# Mutating a minibinder against an Exiguobacterium HPt domain protein

The target is an HPt (histidine phosphotransfer) domain-containing protein from Exiguobacterium, possibly a single domain of it.

Target sequence: MPFFNEKKLAELRLIAGGDDVFLQKIGETYIAQFDRKFPELKEAVEAKDAEQTEKLAHLLKGASYSVAADDLADDFELLEKEAETGSVENAAGVLTRIEDCMTGFRKTWLNVFLEKKQ

Starting binder, 73 residues: MSRAELEALERALERRLRRLRRFKRMVHQILRNTDPGSPEYAELKRLVEQPLRRIERMIRRAERALRRVRRAM

Here is the predicted structure of the unmutated complex.
Amino acid sequence: MPFFNEKKLAELRLIAGGDDVFLQKIGETYIAQFDRKFPELKEAVEAKDAEQTEKLAHLLKGASYSVAADDLADDFELLEKEAETGSVENAAGVLTRIEDCMTGFRKTWLNVFLEKKQ
Amino acid sequence: MSRAELEALERALERRLRRLRRFKRMVHQILRNTDPGSPEYAELKRLVEQPLRRIERMIRRAERALRRVRRAM
Repeated sequence: MPFFNEKKLAELRLIAGGDDVFLQKIGETYIAQFDRKFPELKEAVEAKDAEQTEKLAHLLKGASYSVAADDLADDFELLEKEAETGSVENAAGVLTRIEDCMTGFRKTWLNVFLEKKQ
Repeated sequence: MSRAELEALERALERRLRRLRRFKRMVHQILRNTDPGSPEYAELKRLVEQPLRRIERMIRRAERALRRVRRAM
């Protein structure tokens, strides 16, 4: 799975006791949080609000790490670190990459976790 | 059990405890990295209860076993 940390994902499965329902629900809550907060992050970048950009990127970075989505988390970290300096000048390209990665996350999530439960 | 067998068992239990403690931290990070005012937080808090209790029992069992091994050495 191209953007997951496979070791961390396997460890999350062990935490769940081998039951994919825990992982399914963790991913669903991550997607819901992303859908709620990512539009706010895009608005903060568009408004050149570095403080709000840093805050929202920090939140989404942590959420992404928690579901083993390390490639997404690394991109949110790039946004957070630039915004920490007061700049969002390079953020638009990173946001585009995040949107592309999130499309893949949703597709992989449905194919790997939800289809196996049938 | 020989001294060498006890030492091997001690190292295995120490590795198991490090892994279980890491798992406990991972579960707590899931909650820490979720907006506490969100509906997602309440759902996650319910979801992690059983895994956390299971991990804590496993830690206690491994700690007891480690103490027994060390006393036998």

The site is mostly helical. Target Leu12, Leu14, Ile15, Phe22 and Ile26 offer a nonpolar surface, accompanied by polar Glu11, Lys25, Thr29, Gln33, Arg36 and Ser66. The binder meets it with two helices joined by a loop.

All structures and binding effects here are computed, and would need confirming by experiment. Each round mutates the best design so far, called the reference.

## Round 1: Ile30 to Tyr and Arg54 to Asp

Scoring Ile30 to Tyr with Arg54 to Asp suggests poorer binding to the target. In the reference, Ile30 in binder helix 1 rests against target Ile26, and Arg54 in helix 2 hydrogen-bonds to the backbone of target Ile15. The variant cannot be placed reliably. Tyrosine may be too bulky, and aspartate cannot donate that hydrogen bond, but their effects are not separated. The starting design remains the reference.

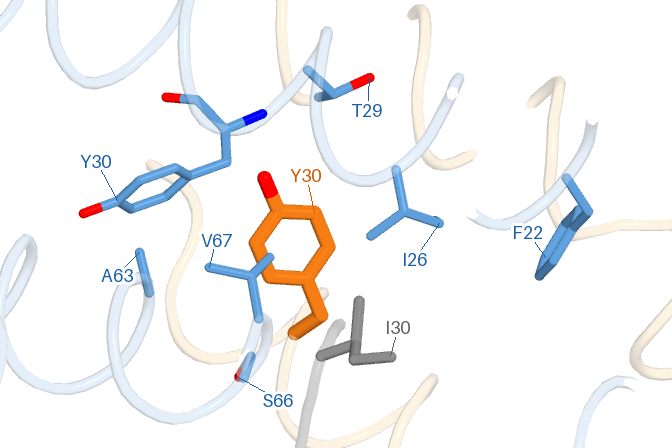
Ile30 to Tyr, with the old side chain gray, the new one orange, and target residues including Phe22, Ile26 and Ser66 blue. In every panel, a dashed line is a polar contact in that particular model; the description keeps to bonds found in a majority of the models.

## Round 2: Gln29 to Glu and Met58 to Gln

Evaluated together, Gln29 to Glu and Met58 to Gln give stronger predicted binding than the reference. In helix 1, a backbone hydrogen bond from Gln29 to target Ser66 gives way to a glancing contact. Position 58 in helix 2 has no lasting target contact in either form.

Elsewhere, binder Asp35 gains packing against target Lys37, and binder Leu47 replaces Leu44 against target Ile26. These shifts do not clearly explain the gain, and neither mutation can be credited alone. Both carry forward.

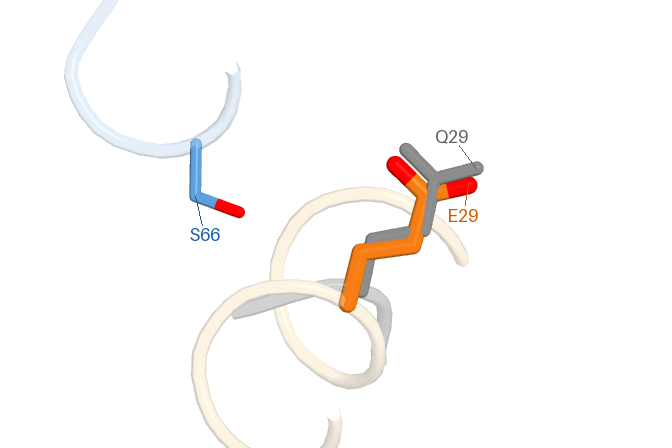
Gln29 to Glu beside target Ser66.

## Round 3: Phe23 to Ile

The Phe23 to Ile variant is one to drop, with far worse predicted binding. The helix 1 phenylalanine lies across target Glu11, Leu14 and Ile15, whereas isoleucine reaches only the last two. Binder Met26 also loses target Ile15, although binder Ile30 picks up target Ser66. The broad ring probably covers this surface better than a shorter, branched side chain.

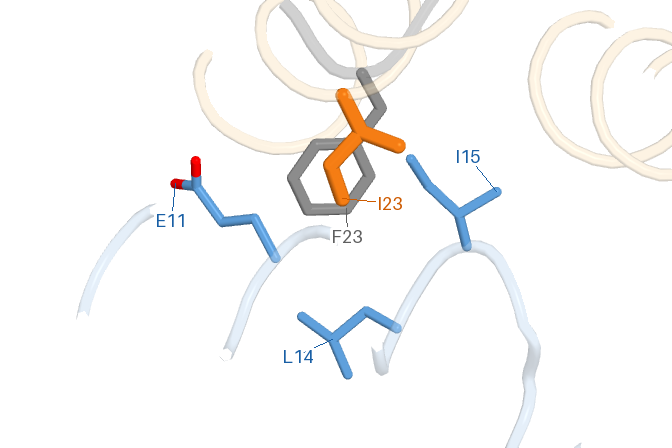
Phe23 to Ile with target Glu11, Leu14 and Ile15.

## Round 4: Glu43 to Asn

The Glu43 to Asn variant is expected to bind more weakly than the reference. Glu43 in helix 2 forms a salt bridge with target Lys25, while the shorter, neutral asparagine finds no stable partner. Losing the charge pair likely outweighs new packing between binder Arg22 and target Glu11. Glu43 stays.

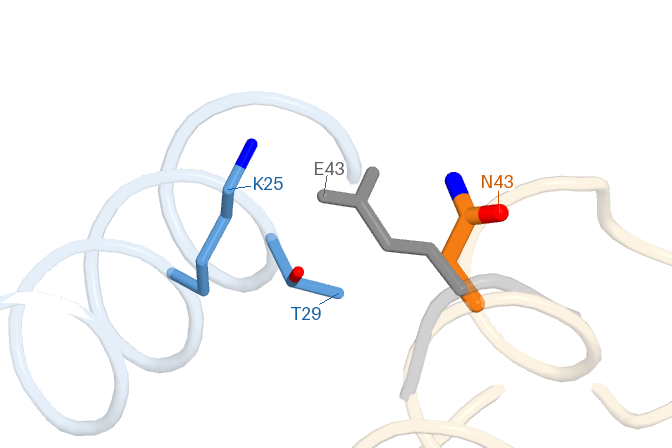
Glu43 to Asn near target Lys25 and Thr29.

## Round 5: Glu40 to Ser

The computed binding call for Glu40 to Ser is a gain. Glu40 in helix 2 lies against target Thr29 and Ala32 and pairs with Arg36. Serine instead hydrogen-bonds to target Thr29 and touches Lys25.

The binder loop adjusts too: Thr34 meets target Thr29, and Asp35 switches its salt bridge from target Lys37 to Arg36. Binder Glu43 gains packing against target Lys25, while binder Leu47 leaves target Ile26. A neutral hydrogen-bonding group may suit this spot better than a carboxylate. Ser40 joins the reference.

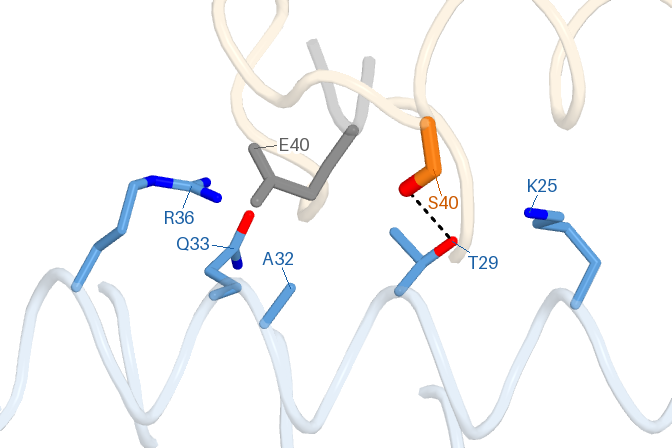
Glu40 to Ser with target Lys25, Thr29, Ala32 and Arg36.

## Round 6: Val48 to Ala

Scoring Val48 to Ala suggests better binding. Both side chains touch target Phe22 from helix 2. With alanine, binder Leu44 also reaches target Phe22 and Ile26, and Ser40 settles against target Thr29, although binder Asn33 loses hydrogen bonds to target Gly62 and Ser66. The smaller residue plausibly lets the helix seat more closely. Ala48 carries forward.

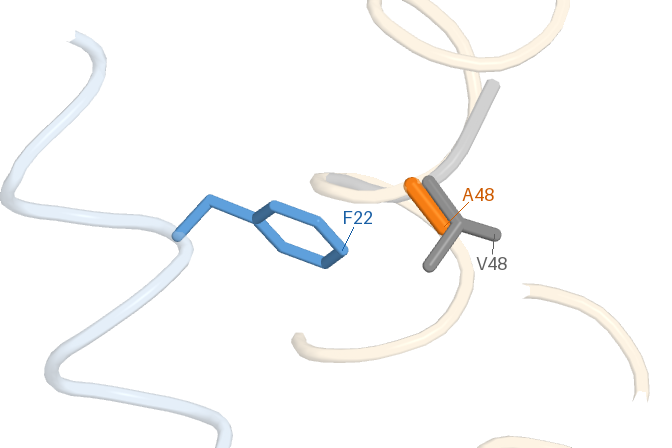
Val48 to Ala beside target Phe22.

## Round 7: Leu47 to Tyr

On evaluation, Leu47 to Tyr is predicted to bind more weakly than the reference. Either helix 2 residue contacts target Val21, Phe22 and Lys25, so the contacts do not explain the loss. The larger, more polar tyrosine may simply fit less comfortably. Leu47 stays.

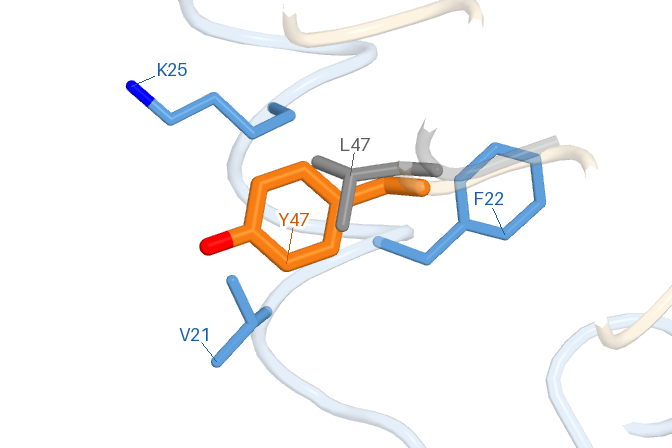
Leu47 to Tyr with target Val21, Phe22 and Lys25.

## Round 8: Glu63 to Lys

The Glu63 to Lys variant brings no real gain or loss in modelled binding. Neither side chain at this helix 2 position engages the target steadily, which probably explains why reversing the charge matters so little. The reference is unchanged.

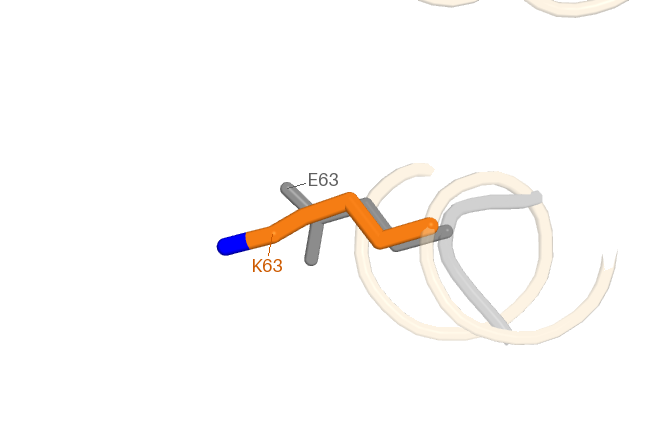
Glu63 to Lys, with no target residue near enough to draw.

## Round 9: Ile30 to Lys

The Ile30 to Lys variant is expected to show far weaker binding than the reference. Binder Ile30 sits against target Ile26 and Ser66, and with lysine no dependable complex emerges. Burying a charge at a partly nonpolar contact is a likely cost. Ile30 stays.

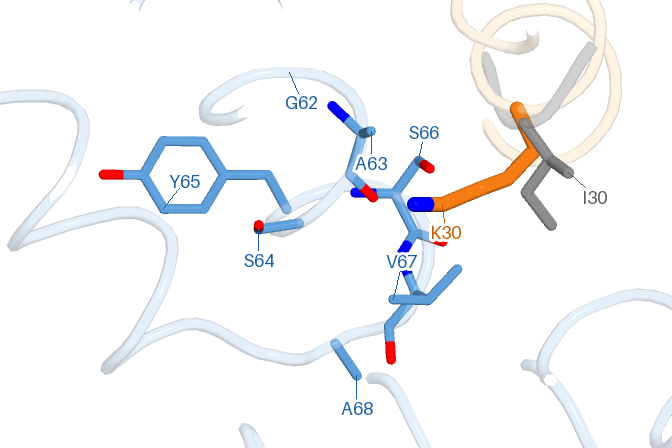
Ile30 to Lys, overlaid on the earlier design's pose, near target Gly62, Ala63, Ser66 and Val67.

## Round 10: Asn33 to Asp

The computed call for Asn33 to Asp is a large loss of binding. At the end of helix 1, Asn33 lies against target Gly62 and Ala63 and makes a backbone hydrogen bond to target Gln33. The variant's placement is uncertain. Aspartate has nearly the same shape, so its charge or its lack of an amide donor is the probable cause. Asn33 stays.

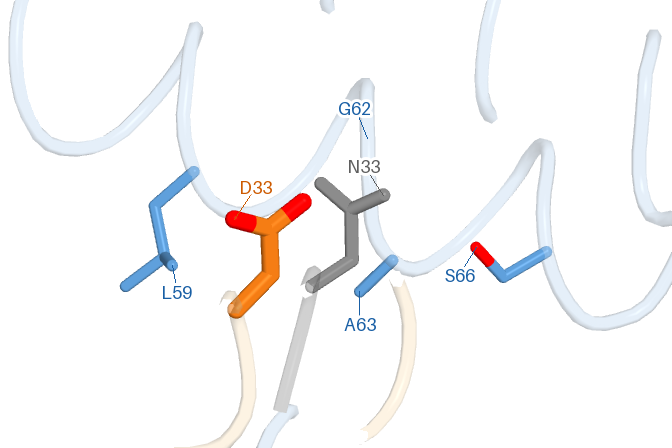
Asn33 to Asp with target Leu59, Gly62, Ala63 and Ser66.

## Round 11: Leu44 to Phe and Ile55 to Arg

The variant combining Leu44 to Phe and Ile55 to Arg is dropped, as predicted binding is far worse. Both positions lie in helix 2. Leu44 touches target Phe22, Lys25, Ile26 and Thr29, while phenylalanine keeps only Phe22 and Ile26. Position 55 trades packing against target Ile15 for a hydrogen bond to the backbone of Ala16.

Helix 1 contacts shift as well. Binder Phe23 exchanges target Glu11 and Leu14 for Ala16 and Phe22, and binder Met26 loses target Lys8. This suggests a disturbed fit across both helices, which either mutation could cause.

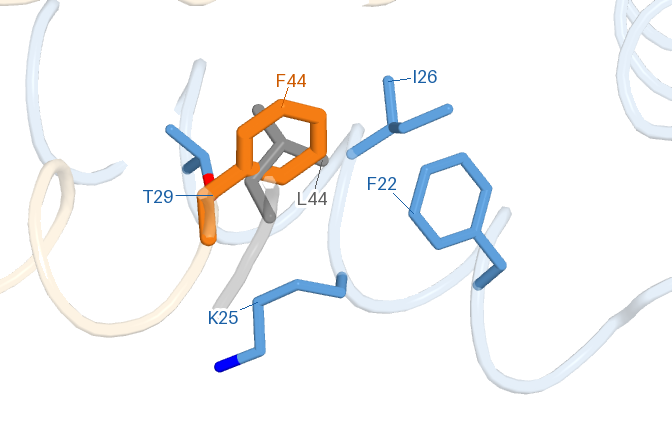
Leu44 to Phe with target Phe22, Lys25, Ile26 and Thr29.

## Round 12: Met26 to Ala and Ala48 to Val

Scoring Met26 to Ala with Ala48 to Val suggests much poorer binding. Met26 in helix 1 spans target Lys8, Glu11, Leu12 and Ile15, and Ala48 touches target Phe22. The variant has no trustworthy bound arrangement. Valine undoes the favorable change of round 6, and shortening methionine probably leaves a gap, though that cost is not isolated. Neither mutation is kept.

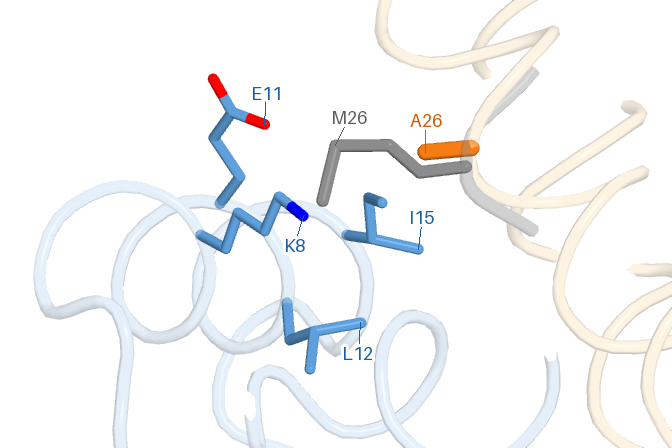
Met26 to Ala with target Lys8, Glu11, Leu12 and Ile15.

## Round 13: Arg54 to Thr

Evaluated alone, Arg54 to Thr is predicted to bind about as strongly as the reference. Threonine gives up the hydrogen bond to the backbone of target Ile15, and binder Ser40 loses its packing against target Thr29. The arginine's bond therefore looks dispensable. This points toward binder Tyr30 as the problem in round 1, although Asp54 could carry its own penalty. The reference keeps Arg54.

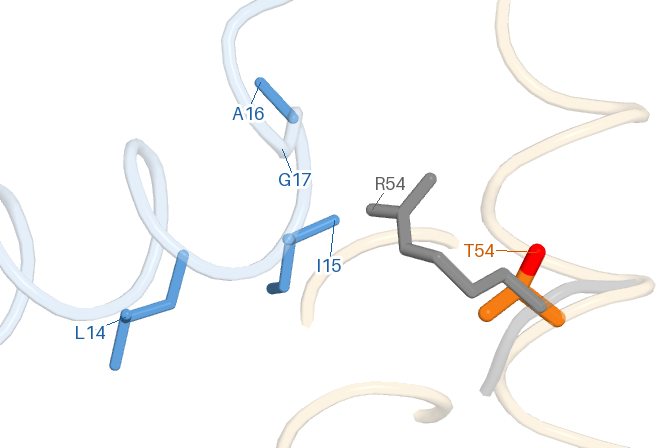
Arg54 to Thr near target Leu14, Ile15, Ala16 and Gly17.

## Round 14: Ser40 to Gln

The Ser40 to Gln variant is expected to bind on par with the reference. Glutamine still rests against target Thr29, but hydrogen-bonds to target Arg36 instead. Since glutamine is about the size of glutamate, small size alone is unlikely to explain round 5; neutral polarity fits both results better. Ser40 stays.

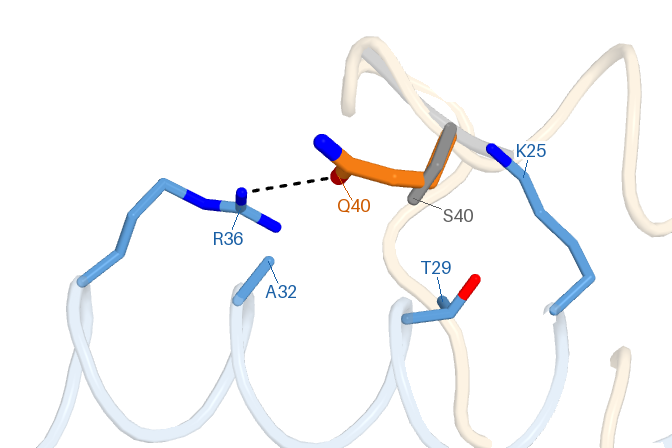
Ser40 to Gln with target Lys25, Thr29, Ala32 and Arg36.

## Round 15: Ile30 to Thr

The predicted binding call for Ile30 to Thr is a large loss. Isoleucine nestles against target Ile26 and Ser66, whereas the threonine variant finds no convincing placement. Threonine keeps the branching but is smaller and polar. Together with the lysine result, this suggests a need for nonpolar bulk here. Ile30 stays.

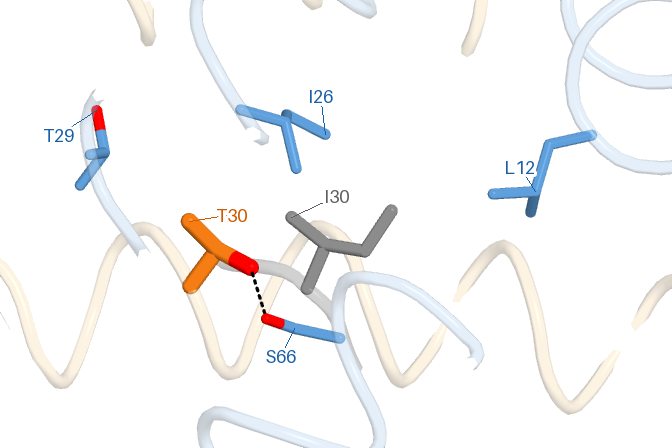
Ile30 to Thr with target Leu12, Ile26, Thr29 and Ser66.

## Round 16: Val27 to Phe

Scoring Val27 to Phe suggests far poorer binding. Val27 in helix 1 touches target Ile15, and the variant's complex is too uncertain to read contacts from. Several binder side chains already surround that isoleucine, so there may be no room for another ring. Val27 stays.

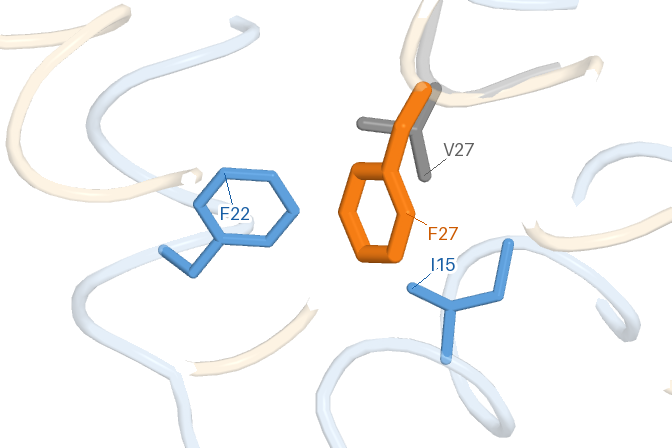
Val27 to Phe with target Ile15 and Phe22.

## Round 17: Asp35 to Pro

On evaluation, Asp35 to Pro is predicted to bind far more weakly than the reference. Asp35 in the binder loop makes a backbone hydrogen bond to target Gln33, and the variant yields no reliable binding geometry. Proline lacks a backbone NH and restricts the chain's angles, so it may break that bond or reshape the loop. Asp35 stays.

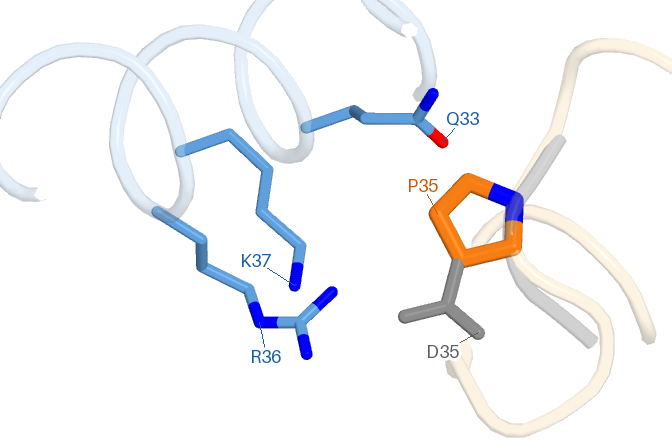
Asp35 to Pro, overlaid on the earlier design's pose, near target Gln33, Arg36 and Lys37.

## The final design and what the target wants

The best design is the round 6 variant, carrying Gln29 to Glu, Glu40 to Ser, Val48 to Ala and Met58 to Gln. Its interface is modelled with confidence, and its predicted binding is far better than that of the start.

Final sequence: MSRAELEALERALERRLRRLRRFKRMVHEILRNTDPGSPSYAELKRLAEQPLRRIERQIRRAERALRRVRRAM

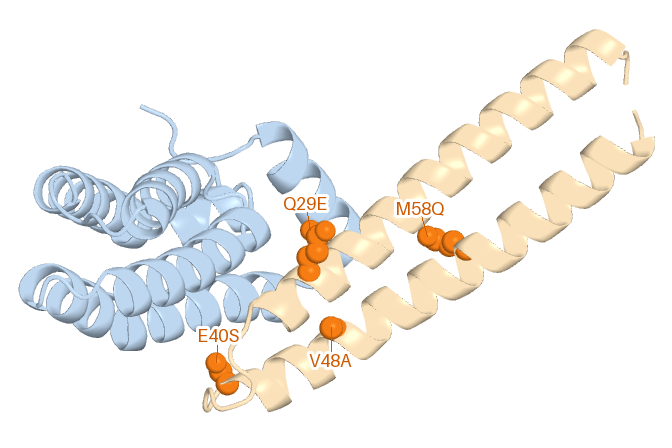
The final complex, with the target pale blue, the binder pale orange, and side chains that differ from the start as orange spheres.

The predictions favor a closely fitted nonpolar face over target Ile15, Phe22 and Ile26. On binder helix 1, that means an aromatic ring at 23, compact valine at 27 and isoleucine at 30. On helix 2, it means leucine at 47 and small alanine at 48. Binder Met26, Leu44 and Ile55 also look worth keeping, though each is mutated only as part of a pair.

Around this core, they favor neutral Asn33, a loop backbone at 35 that can bond to target Gln33, a neutral polar residue at 40, and glutamate at 43 near target Lys25. Binder positions 54 and 63 appear more tolerant. They disfavor charge or polarity at 30, an acid at 33, proline at 35, and aromatic bulk at 27 or 47.